The target is the acetyltransferase Pat from Roseovarius, possibly a single domain of it, and the binder is a nanobody.

Target sequence: MRPDRSAIFGKNKTGPLPIAEKSARMRKQRQVDATSLMAFFSELSEQTLFSRFMIALPTVPPSIFERLCDVDGNRHVGIVALDSNGNLIAEARYIRDQDSETSAEFALSIAEGWRGIGLATSMMKEIETEAQKNGIETLWADVLAENASMLALARKLGYQISRNPHDPCCKLLRKRLSSVQEMKEAA

Starting nanobody: QVQLVESGGGLVQAGGSLRLSCAASGFTSRVWRMEWYRQAPGKEREGVASLLRDGHGTRYADSVKGRFTISRDNAKNTVYLQMNSLKPEDTAVYYCNVELKFGIFVLGDYWGQGTQVTVSA

The target's site combines a hydrophobic patch around Phe53 and Ile64, strands bearing Ile95 and Glu105, and a polar loop running from Asn164 to Asp167. Numbering is sequential along each chain, rather than by an antibody scheme. All structures and binding effects here are computed, not measured. Each variant is compared with the baseline, the best design up to that point.

## Variant 1

Were the binder to carry I104K and L107I in CDR3, how would it fare?

Result: Likely far worse than the baseline. Ile104 nestles against target Arg93, Ile95 and Phe106, while Leu107 only grazes the surface. No reliable complex is predicted, perhaps because lysine brings charge into a snug spot beside target Arg93.

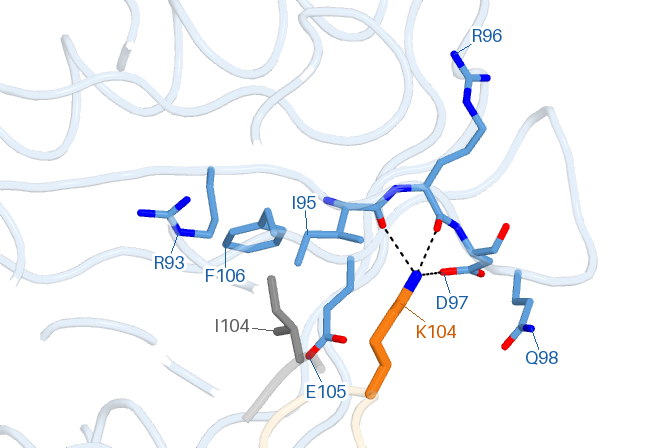
I104K near target Arg93, Ile95 and Glu105, with the old side chain gray, the new orange and target residues blue. Here and below, any dashes link polar atoms that lie close in one sampled model; the description keeps to bonds found in a majority of the models.

## Variant 2

If G103M and F105L were made in CDR3, would predicted binding be stronger or weaker?

Result: Weaker. Gly103 forms a backbone hydrogen bond with target Phe53, and Phe105 lies against target Ile64, Arg67, Leu68, His76 and Ile95. The variant's placement is uncertain; methionine may crowd the space glycine leaves open.

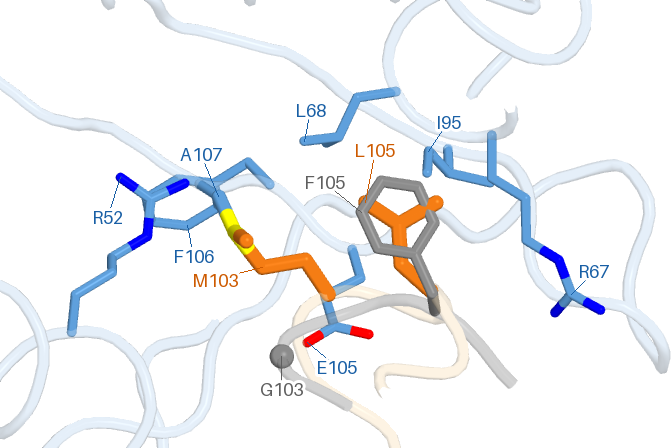
G103M and F105L near target Arg52, Leu68 and Ile95.

## Variant 3

Do F102L and F105G in CDR3 make a better or worse binder?

Result: A worse one, by prediction. Both phenylalanines cover hydrophobic target surface, including Ile64. No dependable binding geometry emerges, plausibly because glycine leaves nothing to fill the space at 105.

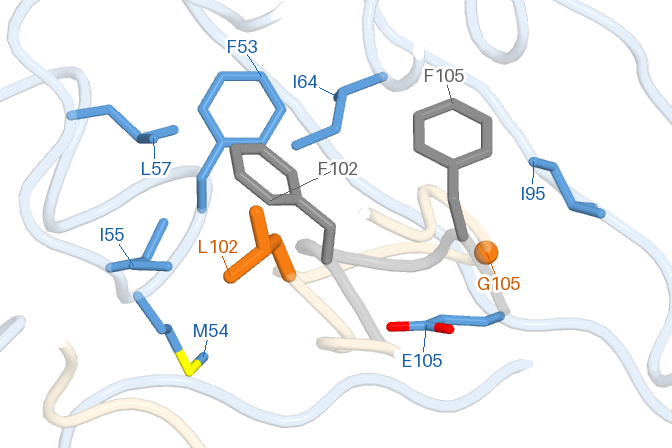
F102L and F105G near target Phe53, Ile64 and Ile95.

## Variant 4

Is a variant with L51Q in CDR2 and I104V and L107I in CDR3 expected to bind better or worse?

Result: Worse. Leu51, which rests on target His166, turns polar, and the well-packed Ile104 loses a carbon. Either could matter, but the modelled complex is too uncertain to tell.

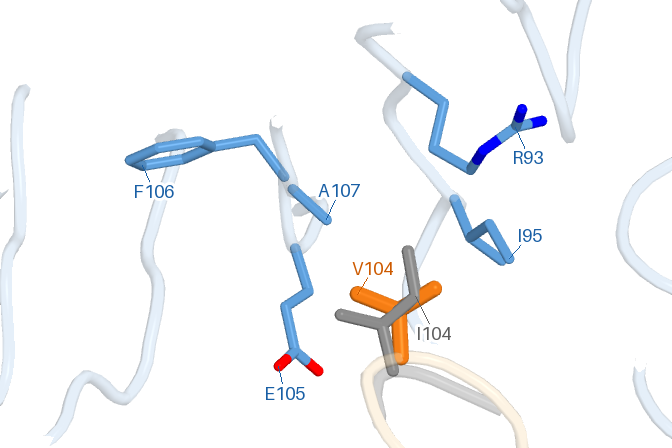
I104V near target Arg93, Ile95 and Phe106.

## Variant 5

How would the binder fare with L51T and L52R in CDR2 and F102L in CDR3?

Result: Likely far better, and all three mutations enter the baseline. Leu52 only brushes target His166, whereas Arg52 forms a salt bridge with target Asp99, despite lying near the positive target Arg174. Leu102 keeps phenylalanine's hydrophobic partners, Thr51 eases off target His166, and binder Asp54 gains target Leu172. The bridge may drive the gain, though it is not tested alone.

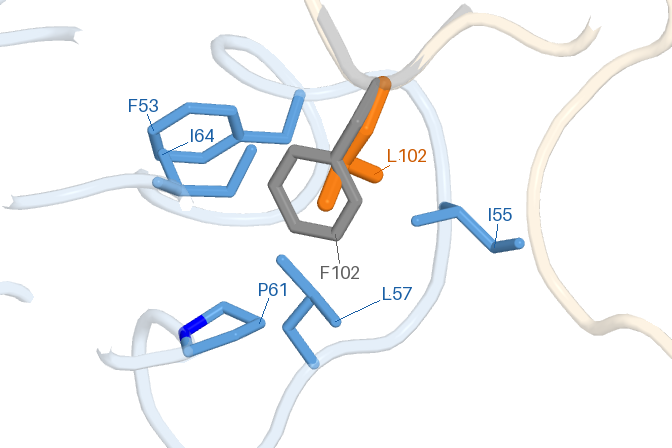
F102L near target Phe53, Leu57 and Ile64.

## Variant 6

With F105N and V106E in CDR3, is modelled binding stronger or weaker?

Result: Much weaker. Phe105 occupies a largely hydrophobic patch, while Val106 touches target Gln98 and hydrogen-bonds through its backbone to target Arg67. The complex becomes unreliable, suggesting that this stretch tolerates polar side chains poorly.

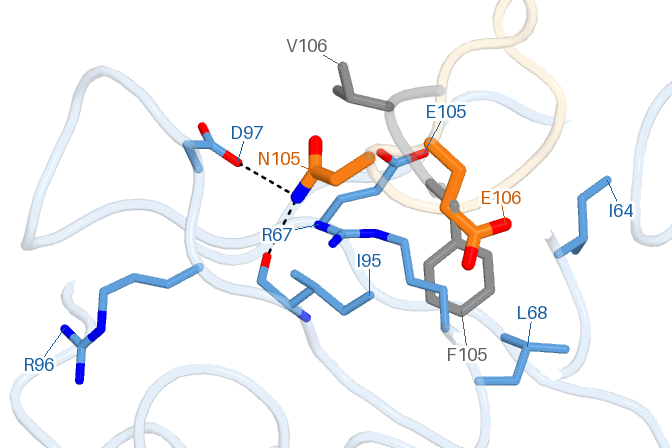
F105N and V106E near target Arg67, Leu68 and Asp97.

## Variant 7

Would R53T in CDR2 and L102I in CDR3 improve the binder or worsen it?

Result: Worsen it, according to the prediction. Thr53 trades a salt bridge with target Asp167 for a backbone hydrogen bond to target Asn164. Ile102 keeps target Phe53 and Ile64 but loses Ile55, Leu57 and Pro61, perhaps because it branches closer to the backbone.

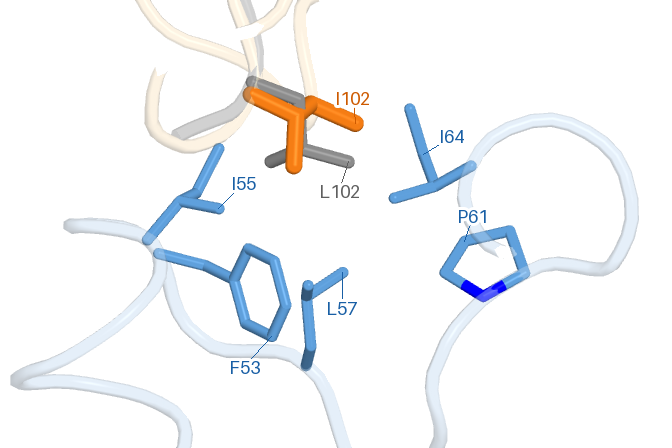
L102I near target Phe53, Leu57 and Pro61.

## Variant 8

Does a variant with R53A in CDR2 and G103I and F105V in CDR3 bind better or worse?

Result: Predicted binding drops sharply. Alanine cannot bridge to target Asp167, isoleucine adds bulk where Gly103 meets target Phe53, and valine shrinks position 105. With no trustworthy complex, their effects cannot be separated.

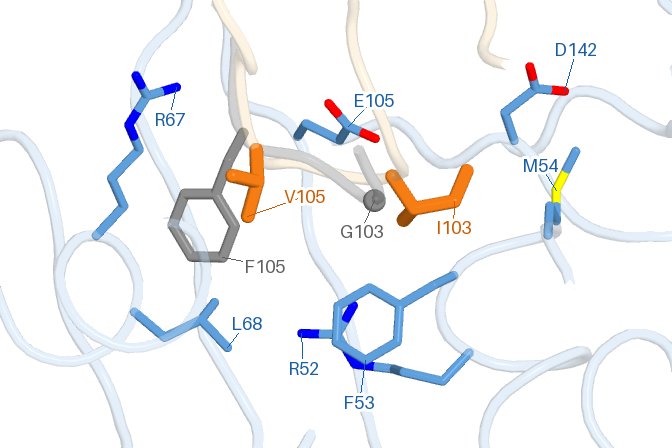
G103I and F105V near target Phe53, Arg67 and Leu68.

## Variant 9

Were CDR3 to carry G103L and F105W, how would it compare with the baseline?

Result: Likely far worse. Both mutations add bulk, one beside target Phe53 and the other against target Leu68 and Ile95. The binder finds no convincing position, possibly through crowding.

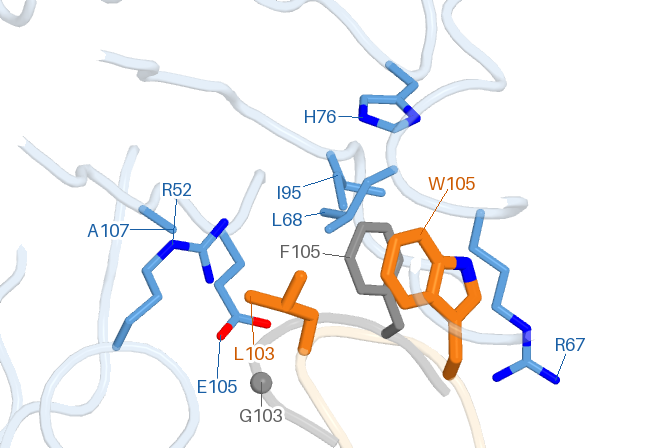
G103L and F105W near target Arg52, Leu68 and Ile95.

## Variant 10

If R30M were made in CDR1 and G55V in CDR2, would binding strengthen or weaken?

Result: It is expected to weaken. Arg30 lies on target Met54 and bridges to target Asp142 and Asp167; neutral Met30 merely skims target Ile55. Val55 gains contact with target Arg174 and binder Arg53 picks up Asp142, apparently without compensating.

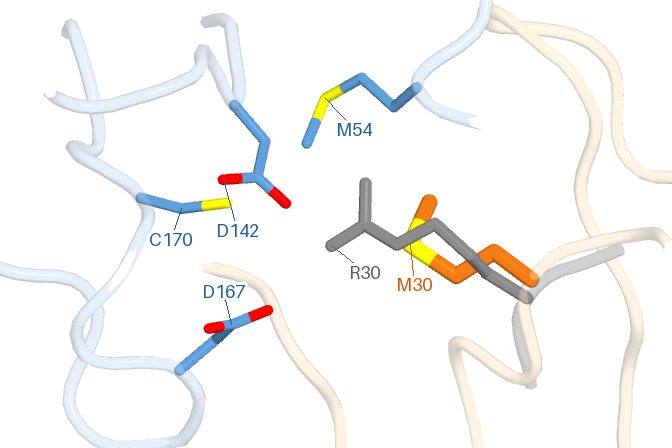
R30M near target Met54, Asp142 and Asp167.

## Variant 11

Do D54S in CDR2 and L107S in CDR3 give a better or worse binder?

Result: A far worse one, as modelled. Ser54 only brushes target Leu172, against which Asp54 packs. Ser107 loses Leu107's backbone hydrogen bond to target Arg67. Binder Leu102 and Val106 also shed contacts, suggesting a looser CDR3.

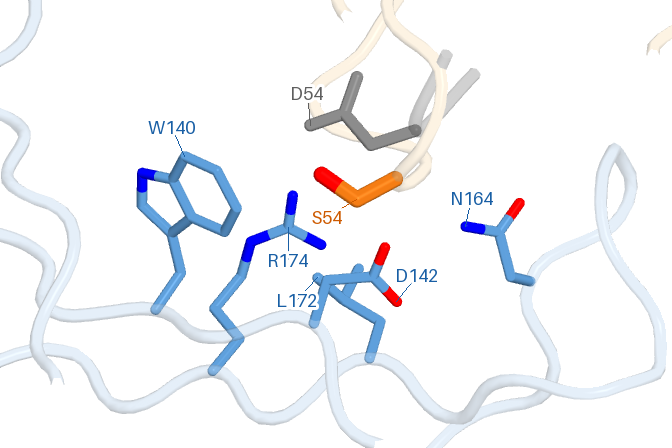
D54S near target Asn164, Leu172 and Arg174.

## Variant 12

Is predicted binding better or worse with D54S in CDR2 and K101F and F105Y in CDR3?

Result: Far worse. Phenylalanine cannot replace Lys101's salt bridge with target Glu105, tyrosine adds a hydroxyl to a mostly hydrophobic contact, and serine shortens the side chain facing target Leu172. No reliable arrangement shows which matters most.

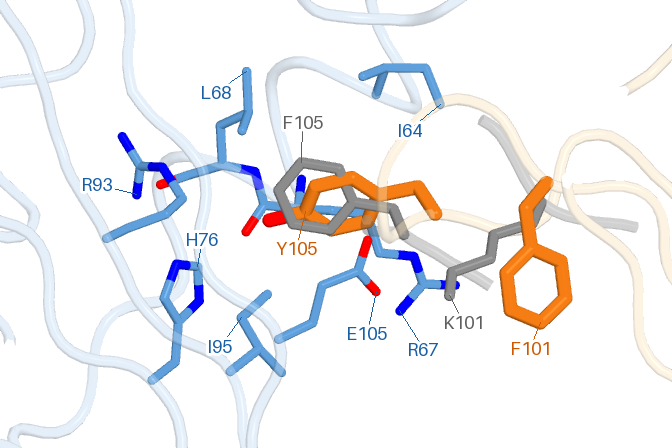
K101F and F105Y near target Leu68, Ile95 and Glu105.

## Variant 13

How would E99R and F105L in CDR3 fare against the baseline?

Result: Likely far worse. Position 99 only grazes target Gln98 with either charge. Leu105 keeps target Arg67 and Leu68 but loses Ile64, His76 and Ile95, and framework Arg72 leaves target His166. Lost packing may contribute, though the charge reversal could too.

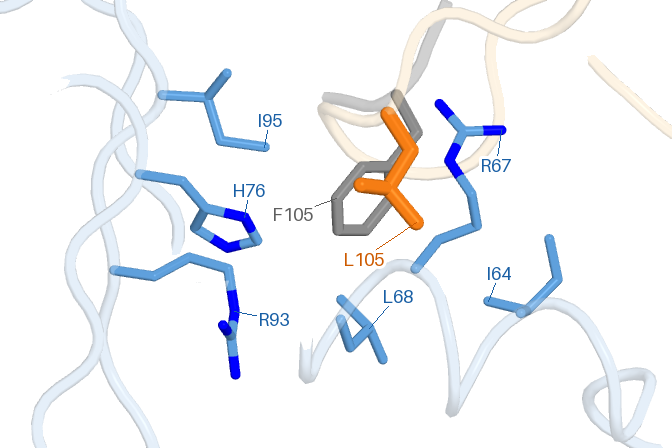
F105L near target Ile64, Arg67 and Leu68.

## Variant 14

With S29A in CDR1 and E99S in CDR3, would you expect stronger or weaker binding?

Result: Stronger, by prediction, and both mutations join the baseline. Ala29 skims target Ile55 as serine does, and Ser99 gives up a faint touch on target Gln98. Framework Asn74 gains a hydrogen bond to target Asp167. The mutated residues' own contacts do not explain the gain, though shedding negative charge near acidic target residues may help.

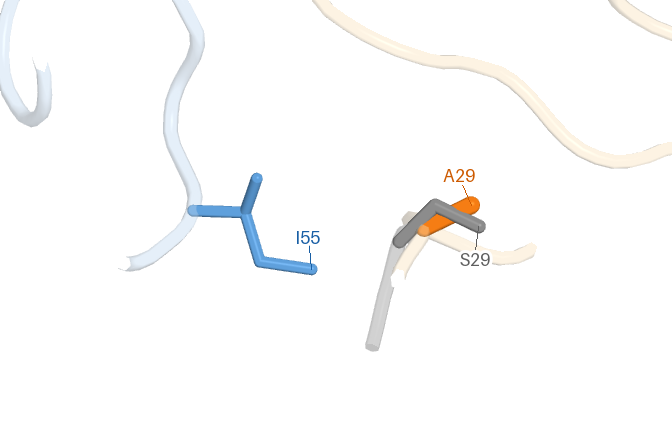
S29A near target Ile55.

## Variant 15

Would R52E in CDR2 with I104L and L107V in CDR3 make the binder better or worse?

Result: Worse, as computed. Glu52 replaces the salt bridge to target Asp99 with a like-charge pairing, a plausible cause despite its backbone hydrogen bond to target His166. Leu104 keeps isoleucine's partners and Val107 remains peripheral. Binder Arg30 and Asn74 also lose their bonds to target Asp167.

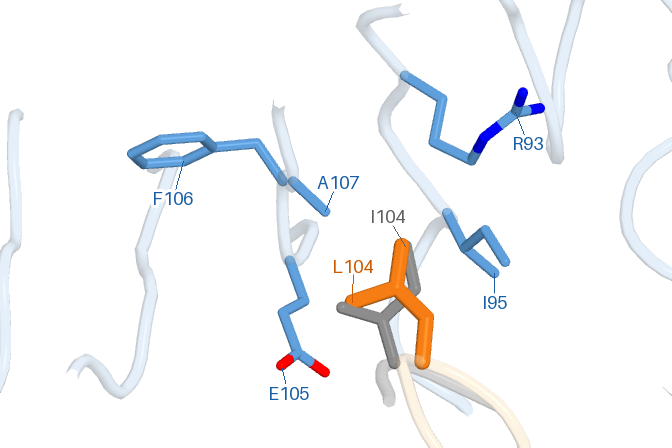
I104L near target Arg93, Ile95 and Phe106.

## Variant 16

Does a variant with T28N and R30K in CDR1 and R53Q in CDR2 bind better or worse?

Result: Predicted binding drops. Asn28 gains a hydrogen bond to the backbone of target Ala56. However, Lys30 bridges only to target Asp167, losing Asp142, and Gln53 forms no salt bridge. These acids seem to prefer arginines.

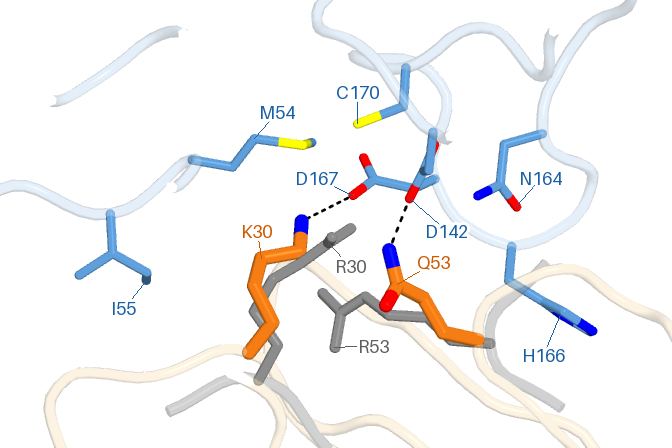
R30K and R53Q near target Met54, Asp142 and Asp167.

## Variant 17

Were CDR3 to carry F105V and V106I, how would the binder fare?

Result: Likely better, and both mutations enter the baseline. Val105 keeps target Ile64, Arg67 and Leu68 while releasing His76 and Ile95, and Ile106 preserves valine's contacts. Binder Ile104 gains target Tyr94 and Leu107 settles onto target Ile64, although Gly103's hydrogen bond goes. The loop may reseat more snugly, so F105V need not be what hurts variant 8.

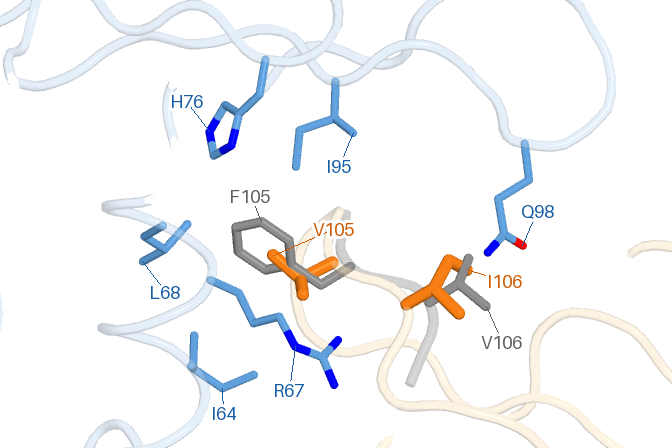
F105V and V106I near target Ile64, Arg67 and Gln98.

## Variant 18

If R52H were made in CDR2 and L107W in CDR3, would modelled binding be stronger or weaker?

Result: Weaker. Histidine, shorter and mostly neutral, loses the salt bridge to target Asp99, a likely cost. Trp107 adds target Arg67 to its Ile64 contact and Gly103's hydrogen bond returns, but framework Arg72 and Asn74 lose their hold on target His166 and Asp167.

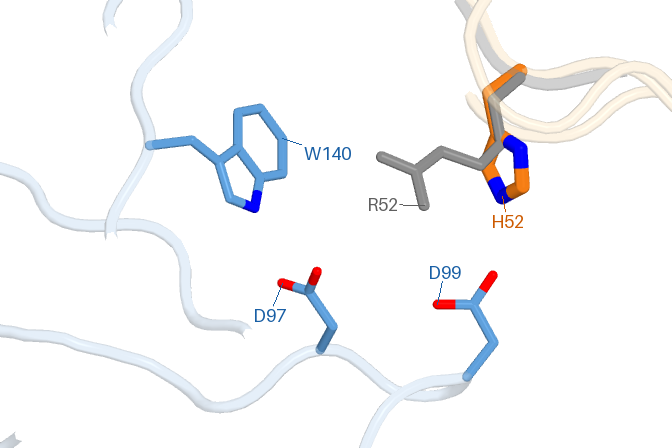
R52H near target Asp97, Asp99 and Trp140.

## What the target wants

The best design is variant 17, carrying S29A, L51T, L52R, E99S, F102L, F105V and V106I. It is predicted to bind far better than the start, with a confidently modelled interface.

Final nanobody: QVQLVESGGGLVQAGGSLRLSCAASGFTARVWRMEWYRQAPGKEREGVASTRRDGHGTRYADSVKGRFTISRDNAKNTVYLQMNSLKPEDTAVYYCNVSLKLGIVILGDYWGQGTQVTVSA

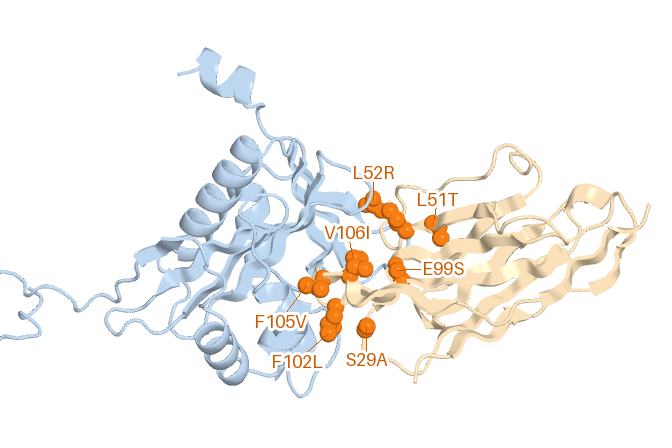
The final complex, with the target pale blue, the binder pale orange and side chains that differ from the start as orange spheres.

The predictions favor a hydrophobic CDR3: Leu102 against target Phe53 and Ile64, Ile104 across the strands bearing target Ile95, and Val105 with Ile106 around target Arg67. Position 105 needs no aromatic ring in that pairing.

They also favor positive binder side chains facing the target's acids: Arg30 at Asp142 and Asp167, Arg53 at Asp167, Arg33 and Arg52 at Asp99, and Lys101 at Glu105. Binder Trp32, Asp54, Arg72 and Asn74 add supporting contacts.

The predictions disfavor removing those positive charges, enlarging Gly103, or placing polar side chains at binder positions 104 to 107. Every variant combines mutations, so these preferences remain inferences.